Mutating a minibinder against a NUDIX domain protein

The target was a NUDIX domain protein from Alphaproteobacteria.

Target sequence: MAQLYSAIDTRTSWFQNLLLLFRRPSRLQIAALCHRLRDGEREVLLVTTKSTHRWILPKGWPIMSLKAHHTAAVEAFEEAGVIGNAQKKPFASFQSHKGGEGGLQLRTEVLVFLVDVESTTSSFPDKDERDVRWLPIQEAMRLAGDPGLVKVLRKLENLPN

Starting binder sequence: MFEEIMKELTTEENLLEFKAVLAEGDPKEARRVIKETFEKVLEKHPELSEEEREEYKKLLNGFLDEVFFMNFGINQ

Here is the predicted structure of the unmutated complex.
């Protein structure tokens, strides 16, 4: 470490960013940003939380036996009936506040993978437990309660298609 | 030049990928992915001598040795 410190300015942004990968105490969830083109308009899929009825991406905790993008595909199917291919490269991440409104807030990082939708089915585990909506991106931004999710949706809106 | 290489290693895209692999719960695999990505960055710089490449690899390995030991109790 002493030799490394003499060769590298430890105040540089890349050094701090790389350190933070390992030092952040984090609860991390994997989310699916399911998207499709419909009549030339890009739509995204949102679901509600079971208890507070907030509009979020399908998401869940990492599954130990699966790559993270496969977890995203699993959550998209289980929560929203989406059958599709999750892109291997993560699309974005954002900080989310889980644990209740107006009370104590727990920091959760949400790692987002794009899911290219092949089809949807009405037979899936969370059917009838959550509302599911396909929405143009602008409408999804209005429904999303989390500023971090809005930023992710804007990133998708700005991609060429 | 090492700083420029490290900036290319730590782009938002690469950091997201490293974060995904760390989340999968295998720190040895996360270390492997970081090292593999570093090798790919070096390949984009043919102007580097073999001596420079070996020096930069040693610097990265030293950093990873300390970070992984401190956070996972792992030496490689």
């Amino acid at each position: 470490m002493a030799q490394l410190y003499s060769a590298i300015d430890t105040r540089t942004s890349w050094f701090q960013n790389l350190l933070l990968l390992f030092r952040r105490p984090s609860r991390l969830q994997i989310a699916a940003l399911c998207h499709r083109l419909r009549d030339g308009e890009r739509e995204v899929l949102l679901v509600t939380t079971k208890s507070t009825h907030r509009w979020i991406l399908p998401k869940g905790w990492p599954i130990m036996s699966l790559k993270a993008h496969h977890t995203a595909a699993v959550e998209a199917f289980e929560e929203a009936g989406v059958i599709g291919n999750a892109q291997k490269k993560p699309f974005a991440s954002f900080q989310s506040h889980k644990g209740g409104e107006g009370g104590l807030q727990l920091r959760t990082e949400v790692l987002v993978f794009l899911v290219d939708v092949e089809s949807t089915t009405s037979s899936f585990p969370d059917k009838d437990e959550r509302d599911v909506r396909w929405l143009p991106i602008q409408e999804a931004m209005r429904l999303a309660g989390d500023p971090g999710l809005v930023k992710v949706l804007r990133k998708l809106e700005n991609l060429p298609n | 030049m090492f700083e420029e290489i490290m900036k290319e290693l730590t782009t938002e895209e690469n950091l997201l990928e490293f974060k995904a692999v760390l989340a999968e719960g295998d720190p040895k695999e996360a270390r492997r992915v970081i090292k593999e990505t570093f090798e790919k960055v070096l390949e984009k710089h043919p102007e580097l001598s073999e001596e420079e490449r070996e020096e930069y690899k040693k610097l990265l390995n030293g950093f990873l040795d300390e970070v992984f030991f401190m956070n996972f109790g792992i030496n490689q």

All structures and outcomes here were computed, so a predicted score, not an experiment, settled each comparison.

The first trial, Phe72Tyr in the binder's fourth helix, scored level with the starting design. Phe72 had rested against target Phe22, whereas the more polar tyrosine only grazed it. That contact appeared to matter little, and the starting design remained the parent sequence, the best so far and the basis for the next mutation.

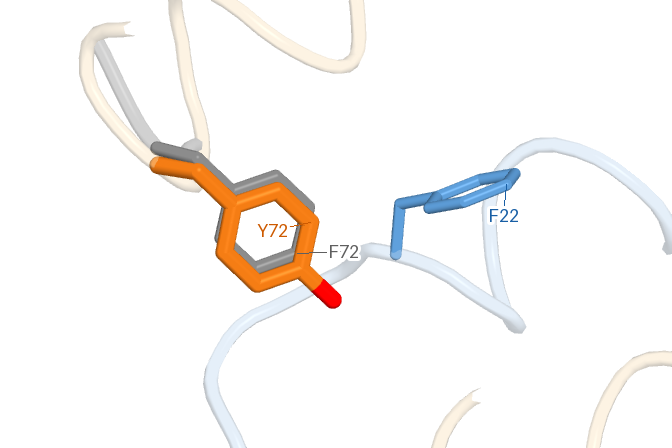
Phe72Tyr beside target Phe22, with the old side chain gray, the new one orange and the target's residues blue. The close-ups each come from a single predicted structure, whose polar contacts are dashed; only those that persist from model to model count as bonds in the text.

Glu3Asp, in the first helix, made no real difference to the ranking. Glu3 had only brushed target Asp9, Thr12 and Trp14. The shorter aspartate formed a hydrogen bond to Trp14, but this brought no clear benefit and the mutation was dropped.

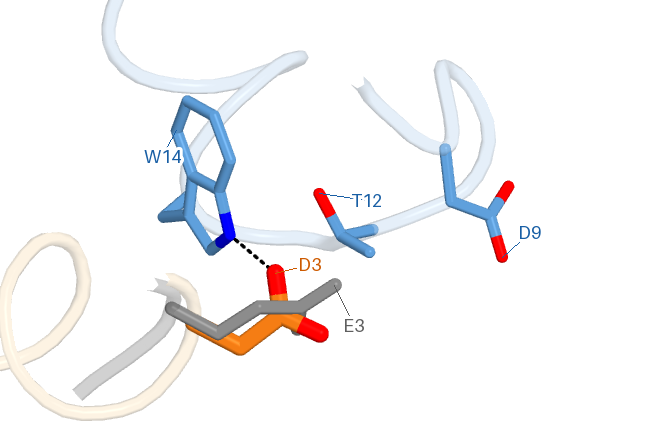
Glu3Asp with target Asp9, Thr12 and Trp14.

With Leu60Phe, in the fourth helix, computed binding went up. Neither side chain touched the target consistently, so direct contacts did not explain the gain. Elsewhere, binder Phe2, Leu15 and Leu59 picked up target Leu4, Leu18 and Gln3, respectively, while Leu15 left target Asn17 and binder Lys19 left target Leu28. The larger ring may have adjusted the binder's own packing. This variant became the parent sequence.

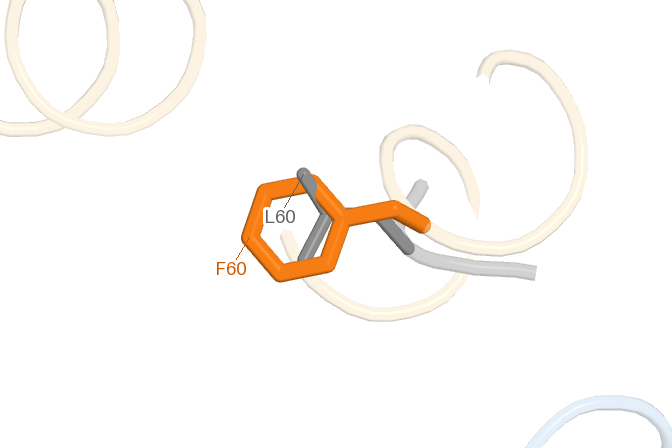
Leu60Phe, with no target residue near enough to be drawn.

Ala23Asn, in the second helix, ranked lower than the new parent sequence. Alanine had lightly touched target Leu28 and Pro62. Asparagine pressed more fully against Leu28, and binder Leu16 lost target Ser93. A larger, polar group probably suited this nonpolar spot poorly, so alanine stayed.

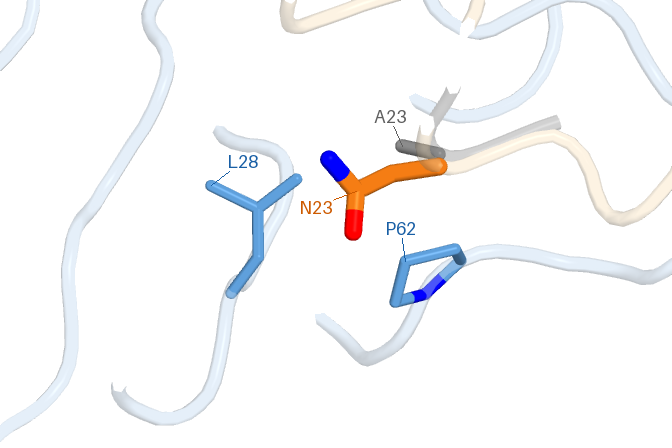
Ala23Asn with target Leu28 and Pro62.

Glu66Gln left the score essentially unchanged and was not kept. Both side chains lay against target Met1 from the fourth helix, suggesting that this contact did not need a negative charge.

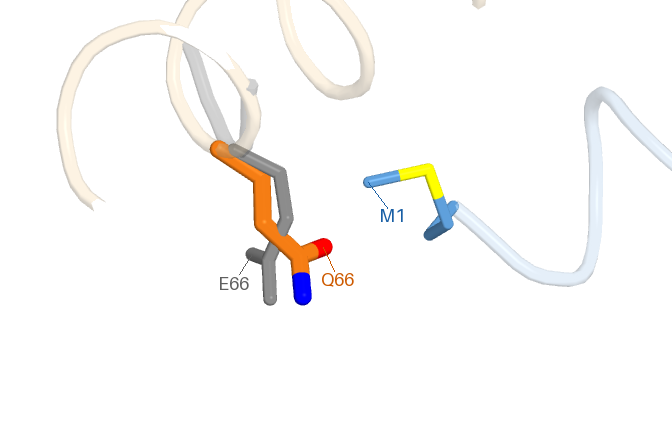
Glu66Gln with target Met1.

Lys19Gln, in the second helix, was inferior by the score. Lysine had lain against target Leu21 and Glu109, forming a salt bridge with the latter, which lies in a strand. Glutamine hydrogen-bonded to Glu109 and touched target Leu111, but a neutral amide apparently could not replace the pairing of opposite charges. Lys19 was retained.

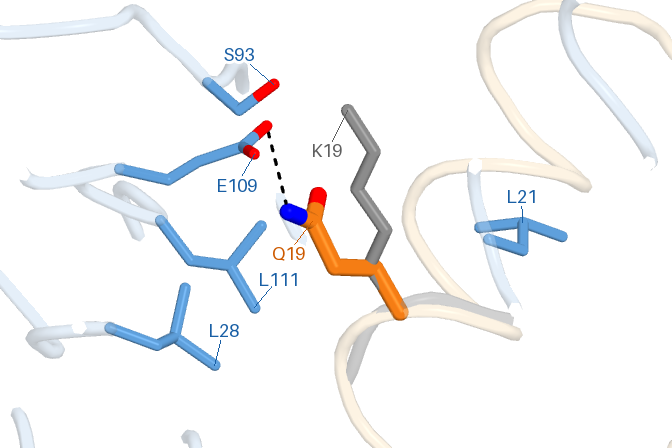
Lys19Gln with target Leu21, Leu28, Ser93, Glu109 and Leu111.

Computed binding went down with Glu24Thr, also in the second helix. Glutamate had made a salt bridge with target Lys67 and a hydrogen bond to the backbone of target Ala68. Threonine still touched both residues but made neither bond, and binder Leu15 lost target Leu18. The short, uncharged side chain probably lacked the reach and charge this site favored, and it was discarded.

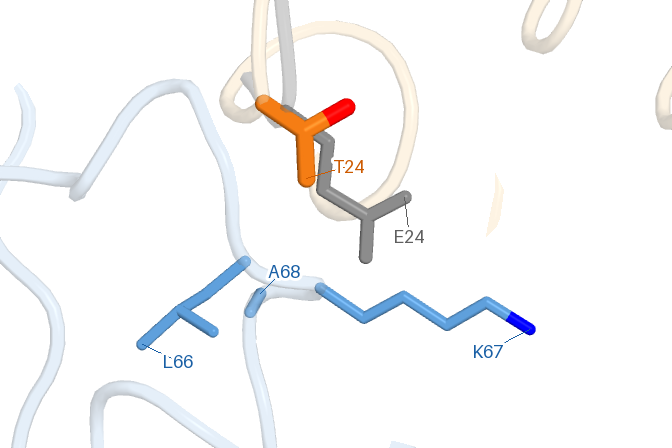
Glu24Thr with target Leu66, Lys67 and Ala68.

Glu13Leu scored far below the parent sequence and was rejected. Glu13, in the second helix, had formed a salt bridge with Lys89 in a target loop, which leucine cannot do. The variant could not be placed reliably on the target, so its contacts were unknown, but the size of the drop suggested that this charge pair helped position the binder.

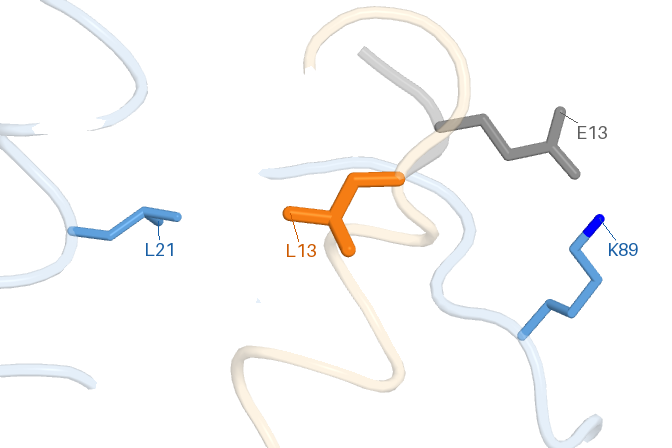
Glu13Leu, with the variant laid onto the earlier design's pose, near target Leu21 and Lys89.

The ranking held steady with Glu66Asn, and the parent sequence stood. Asparagine kept the contact with target Met1, so the position tolerated a shorter side chain as well as a neutral one. Binder Leu15 again lost target Leu18, this time without evident cost.

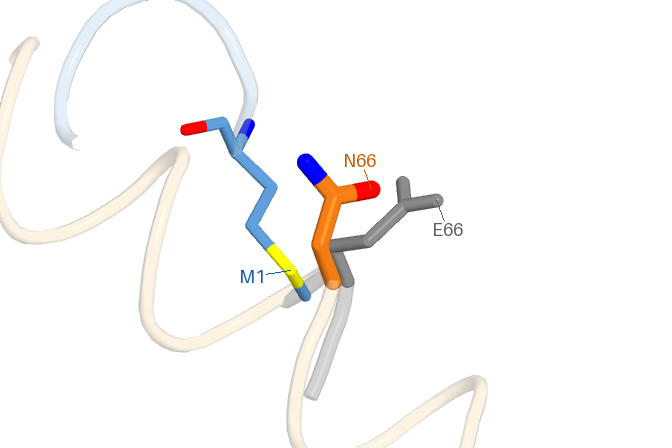
Glu66Asn with target Met1.

Leu64Phe, in the fourth helix, ranked lower. Leucine had only skimmed target Phe22, and the new ring sat firmly against it. Binder Phe63 gained target Tyr5 and Ile8, and binder Leu15 traded target Leu18 for Asn17, but binder Phe2 and Glu3 lost target Leu4 and Trp14. The extra bulk may have displaced the first helix, outweighing the added contacts. Leu64 stayed.

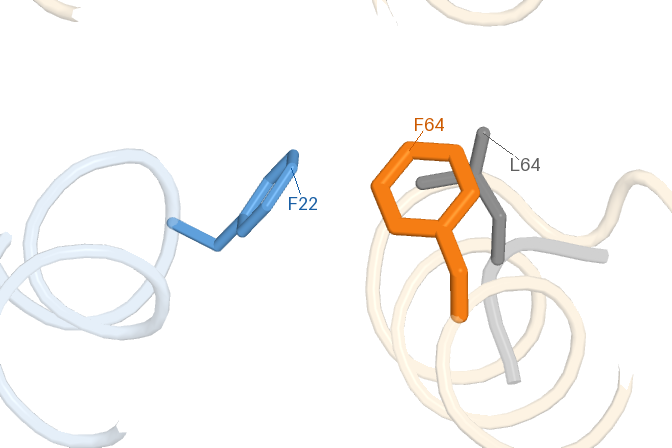
Leu64Phe with target Phe22.

Asn71His, in the same helix, scored about the same as the parent sequence. Histidine preserved asparagine's contact with target Phe22 and added a hydrogen bond to its backbone, while binder Leu15 lost target Leu18. As at position 3, a new hydrogen bond did not raise the score, and the mutation was left behind.

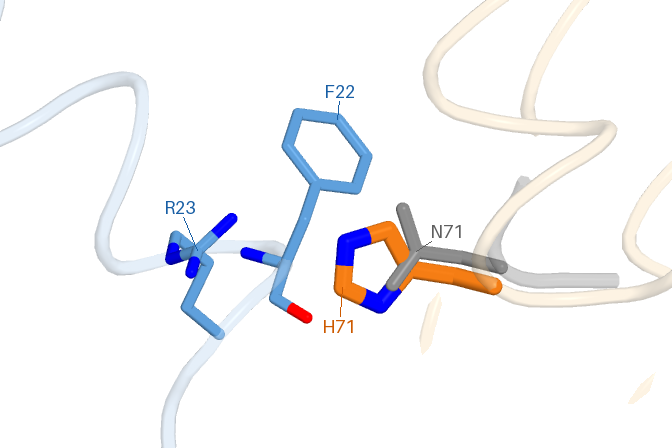
Asn71His with target Phe22 and Arg23.

Computed binding was about unchanged by Leu15Gln, in the second helix. Leucine had nestled against target Leu18 and Leu21, whereas glutamine made only faint contact with Leu21. Binder Thr10 and Leu59 lost target Trp14 and Leu4, but binder Ile34 and Leu64 gained target Phe22, which may have compensated. The mutation was not adopted.

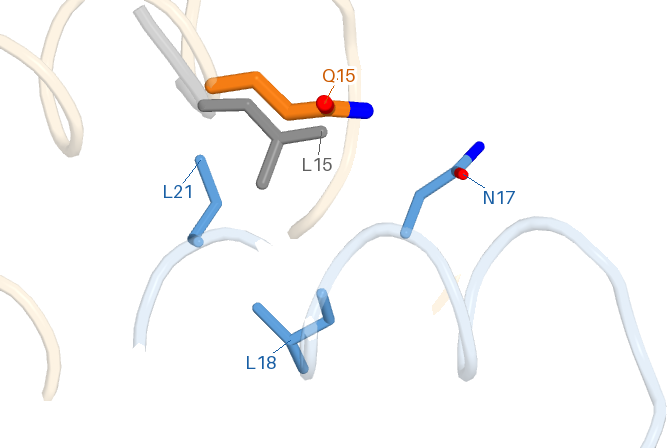
Leu15Gln with target Asn17, Leu18 and Leu21.

Thr10Val, in the loop between the first two helices, was superior by the score. Both residues contacted Trp14 and Leu18 on a target helix. Valine has nearly the shape of threonine, with a methyl in place of the hydroxyl, and probably matched these hydrophobic neighbors better. Binder Met6, Ile34 and Phe63 also gained target Leu4, Phe22 and Tyr5, respectively, while binder Leu15 and Leu59 lost target Leu18 and Leu4. Val10 joined Phe60 in the parent sequence.

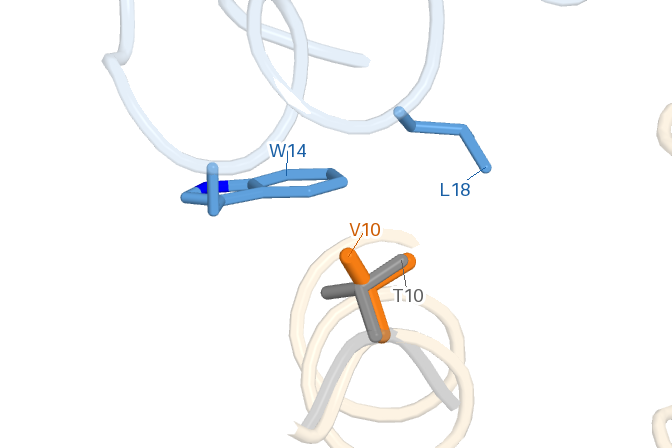
Thr10Val with target Trp14 and Leu18.

Phe68Ile, in the fourth helix, scored above that parent sequence. Phenylalanine had leaned on target Phe22, while isoleucine had no lasting contact with the target. Binder Val10 now reached target Leu21 and Phe22, and binder Met6 reached target Leu18, although binder Phe2 and Glu3 gave up contacts with target Leu4, Ala7 and Ile8. Removing the ring may have let the target's hydrophobic helix settle closer to Met6 and Val10. Ile68 was carried forward.

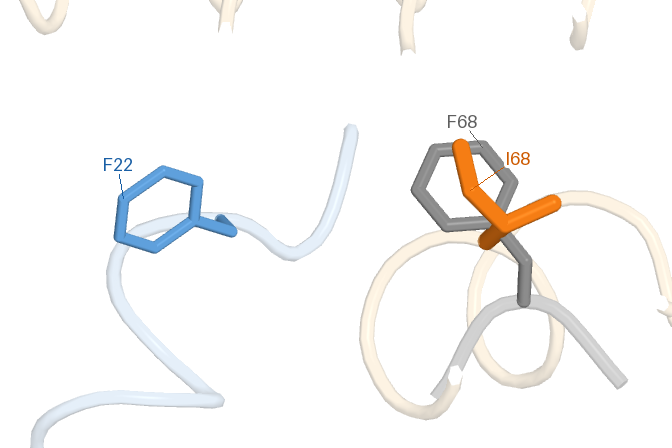
Phe68Ile with target Phe22.

Val41Leu, in the third helix, ranked alongside the parent sequence and was set aside. Neither residue made steady contact with the target, and the binder seemed to absorb this modest increase in size.

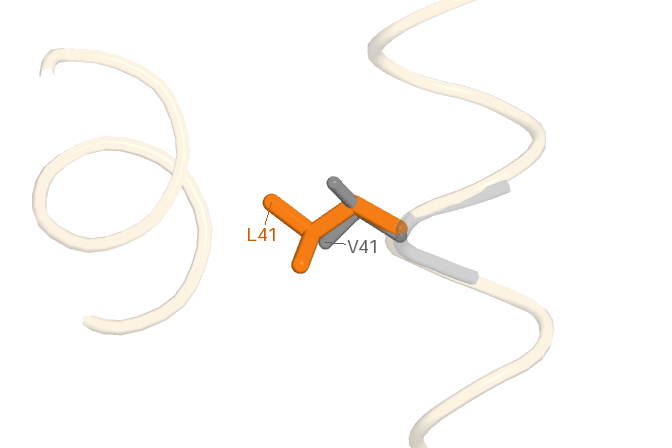
Val41Leu, with no target residue near enough to be drawn.

Glu13Trp sent computed binding down. The salt bridge with target Lys89 disappeared, the tryptophan lay against target Lys155 instead, and binder Lys19 lost target Leu28. The new contact apparently did not make up for the missing charge pair, so Glu13 remained.

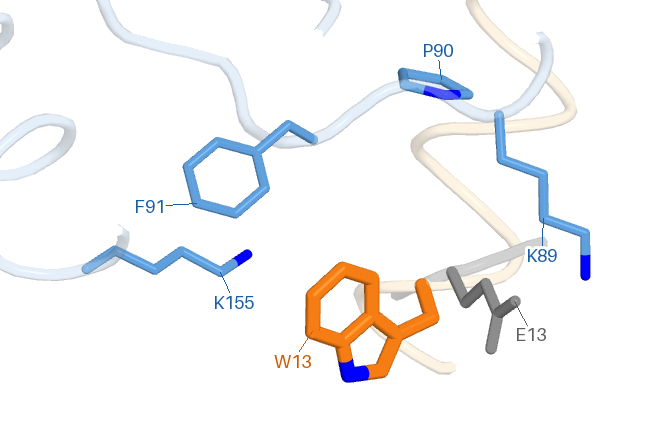
Glu13Trp with target Lys89, Pro90, Phe91 and Lys155.

Lys19Glu scored below the parent sequence and was not kept. Lysine now lay along target Pro25, Leu28 and Glu109, still forming its salt bridge. Glutamate kept those neighbors and added target Leu111, but put a negative charge beside Glu109, and binder Phe72 lost target Arg24. Together with the glutamine result, this pointed to positive charge as the useful feature at position 19.

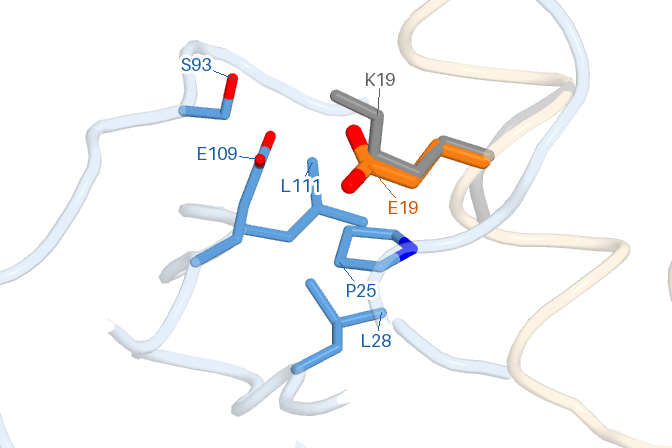
Lys19Glu with target Pro25, Leu28, Ser93, Glu109 and Leu111.

Glu13Val ranked far lower and was discarded. Valine contacted target Leu21 in place of the salt bridge with Lys89, and the interface shifted. Binder Glu17 met target Lys89 and Pro90, binder Val10 exchanged target Phe22 for Asn17, and binder Met6 and Lys19 lost target Leu18 and Pro25. Every hydrophobic replacement at position 13 had lowered the score, consistent with Glu13 anchoring the binder.

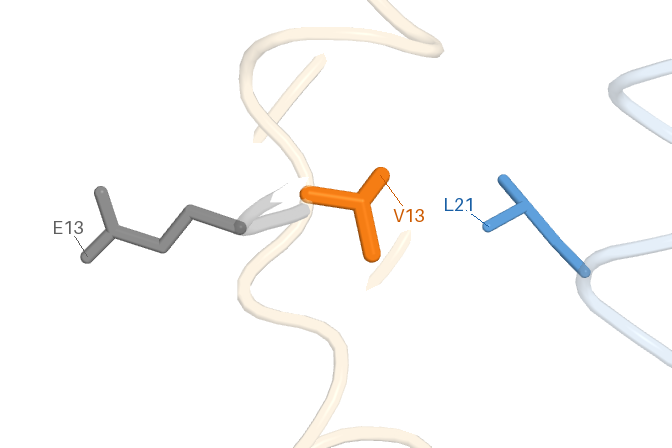
Glu13Val, with the old binder laid onto the new pose, near target Leu21.

The best design overall carried Thr10Val + Leu60Phe + Phe68Ile. It scored far above the starting design, and its interface was predicted with confidence.

Final binder sequence: MFEEIMKELVTEENLLEFKAVLAEGDPKEARRVIKETFEKVLEKHPELSEEEREEYKKLFNGFLDEVIFMNFGINQ

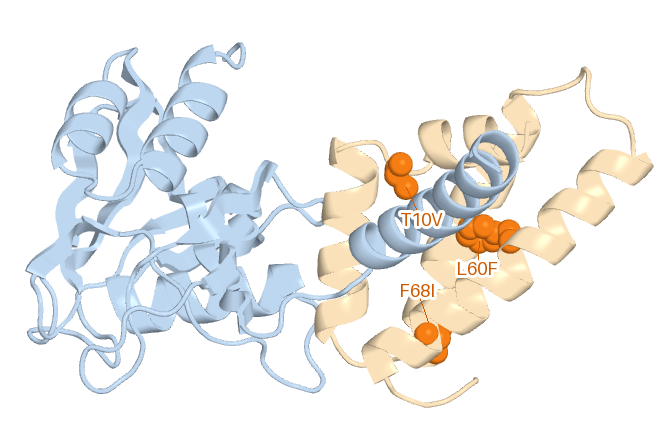
The final complex, with the target pale blue, the binder pale orange and side chains that differ from the start as orange spheres.

The predictions favored nonpolar cover for the target's helical patch of Trp14, Phe15, Leu18, Leu19, Leu21 and Phe22. In the final model, binder Met6, Val10, Phe18, Ile34, Phe63, Val67 and Met70 supplied much of it, though among these only position 10 was varied, with valine preferred to threonine. Fit seemed to count for more than bulk around target Phe22, where the score favored leucine at binder position 64 and isoleucine at 68 over phenylalanine. Phenylalanine was preferred at 60, apparently for an indirect effect.

Beside that patch, the predictions favored complementary charges on the second helix: glutamate at 13 for target Lys89, lysine at 19 for target Glu109, and glutamate at 24 near target Lys67 and Ala68. In the final model Glu24 kept its hydrogen bond to the Ala68 backbone, while binder Glu29 made the salt bridge with Lys67. Binder positions 3, 15, 41, 66, 71 and 72 tolerated the mutations tried. By the score, the things to avoid were a neutral or reversed charge at 19, threonine at 24, a larger polar residue at 23 and, above all, a hydrophobic residue in place of Glu13.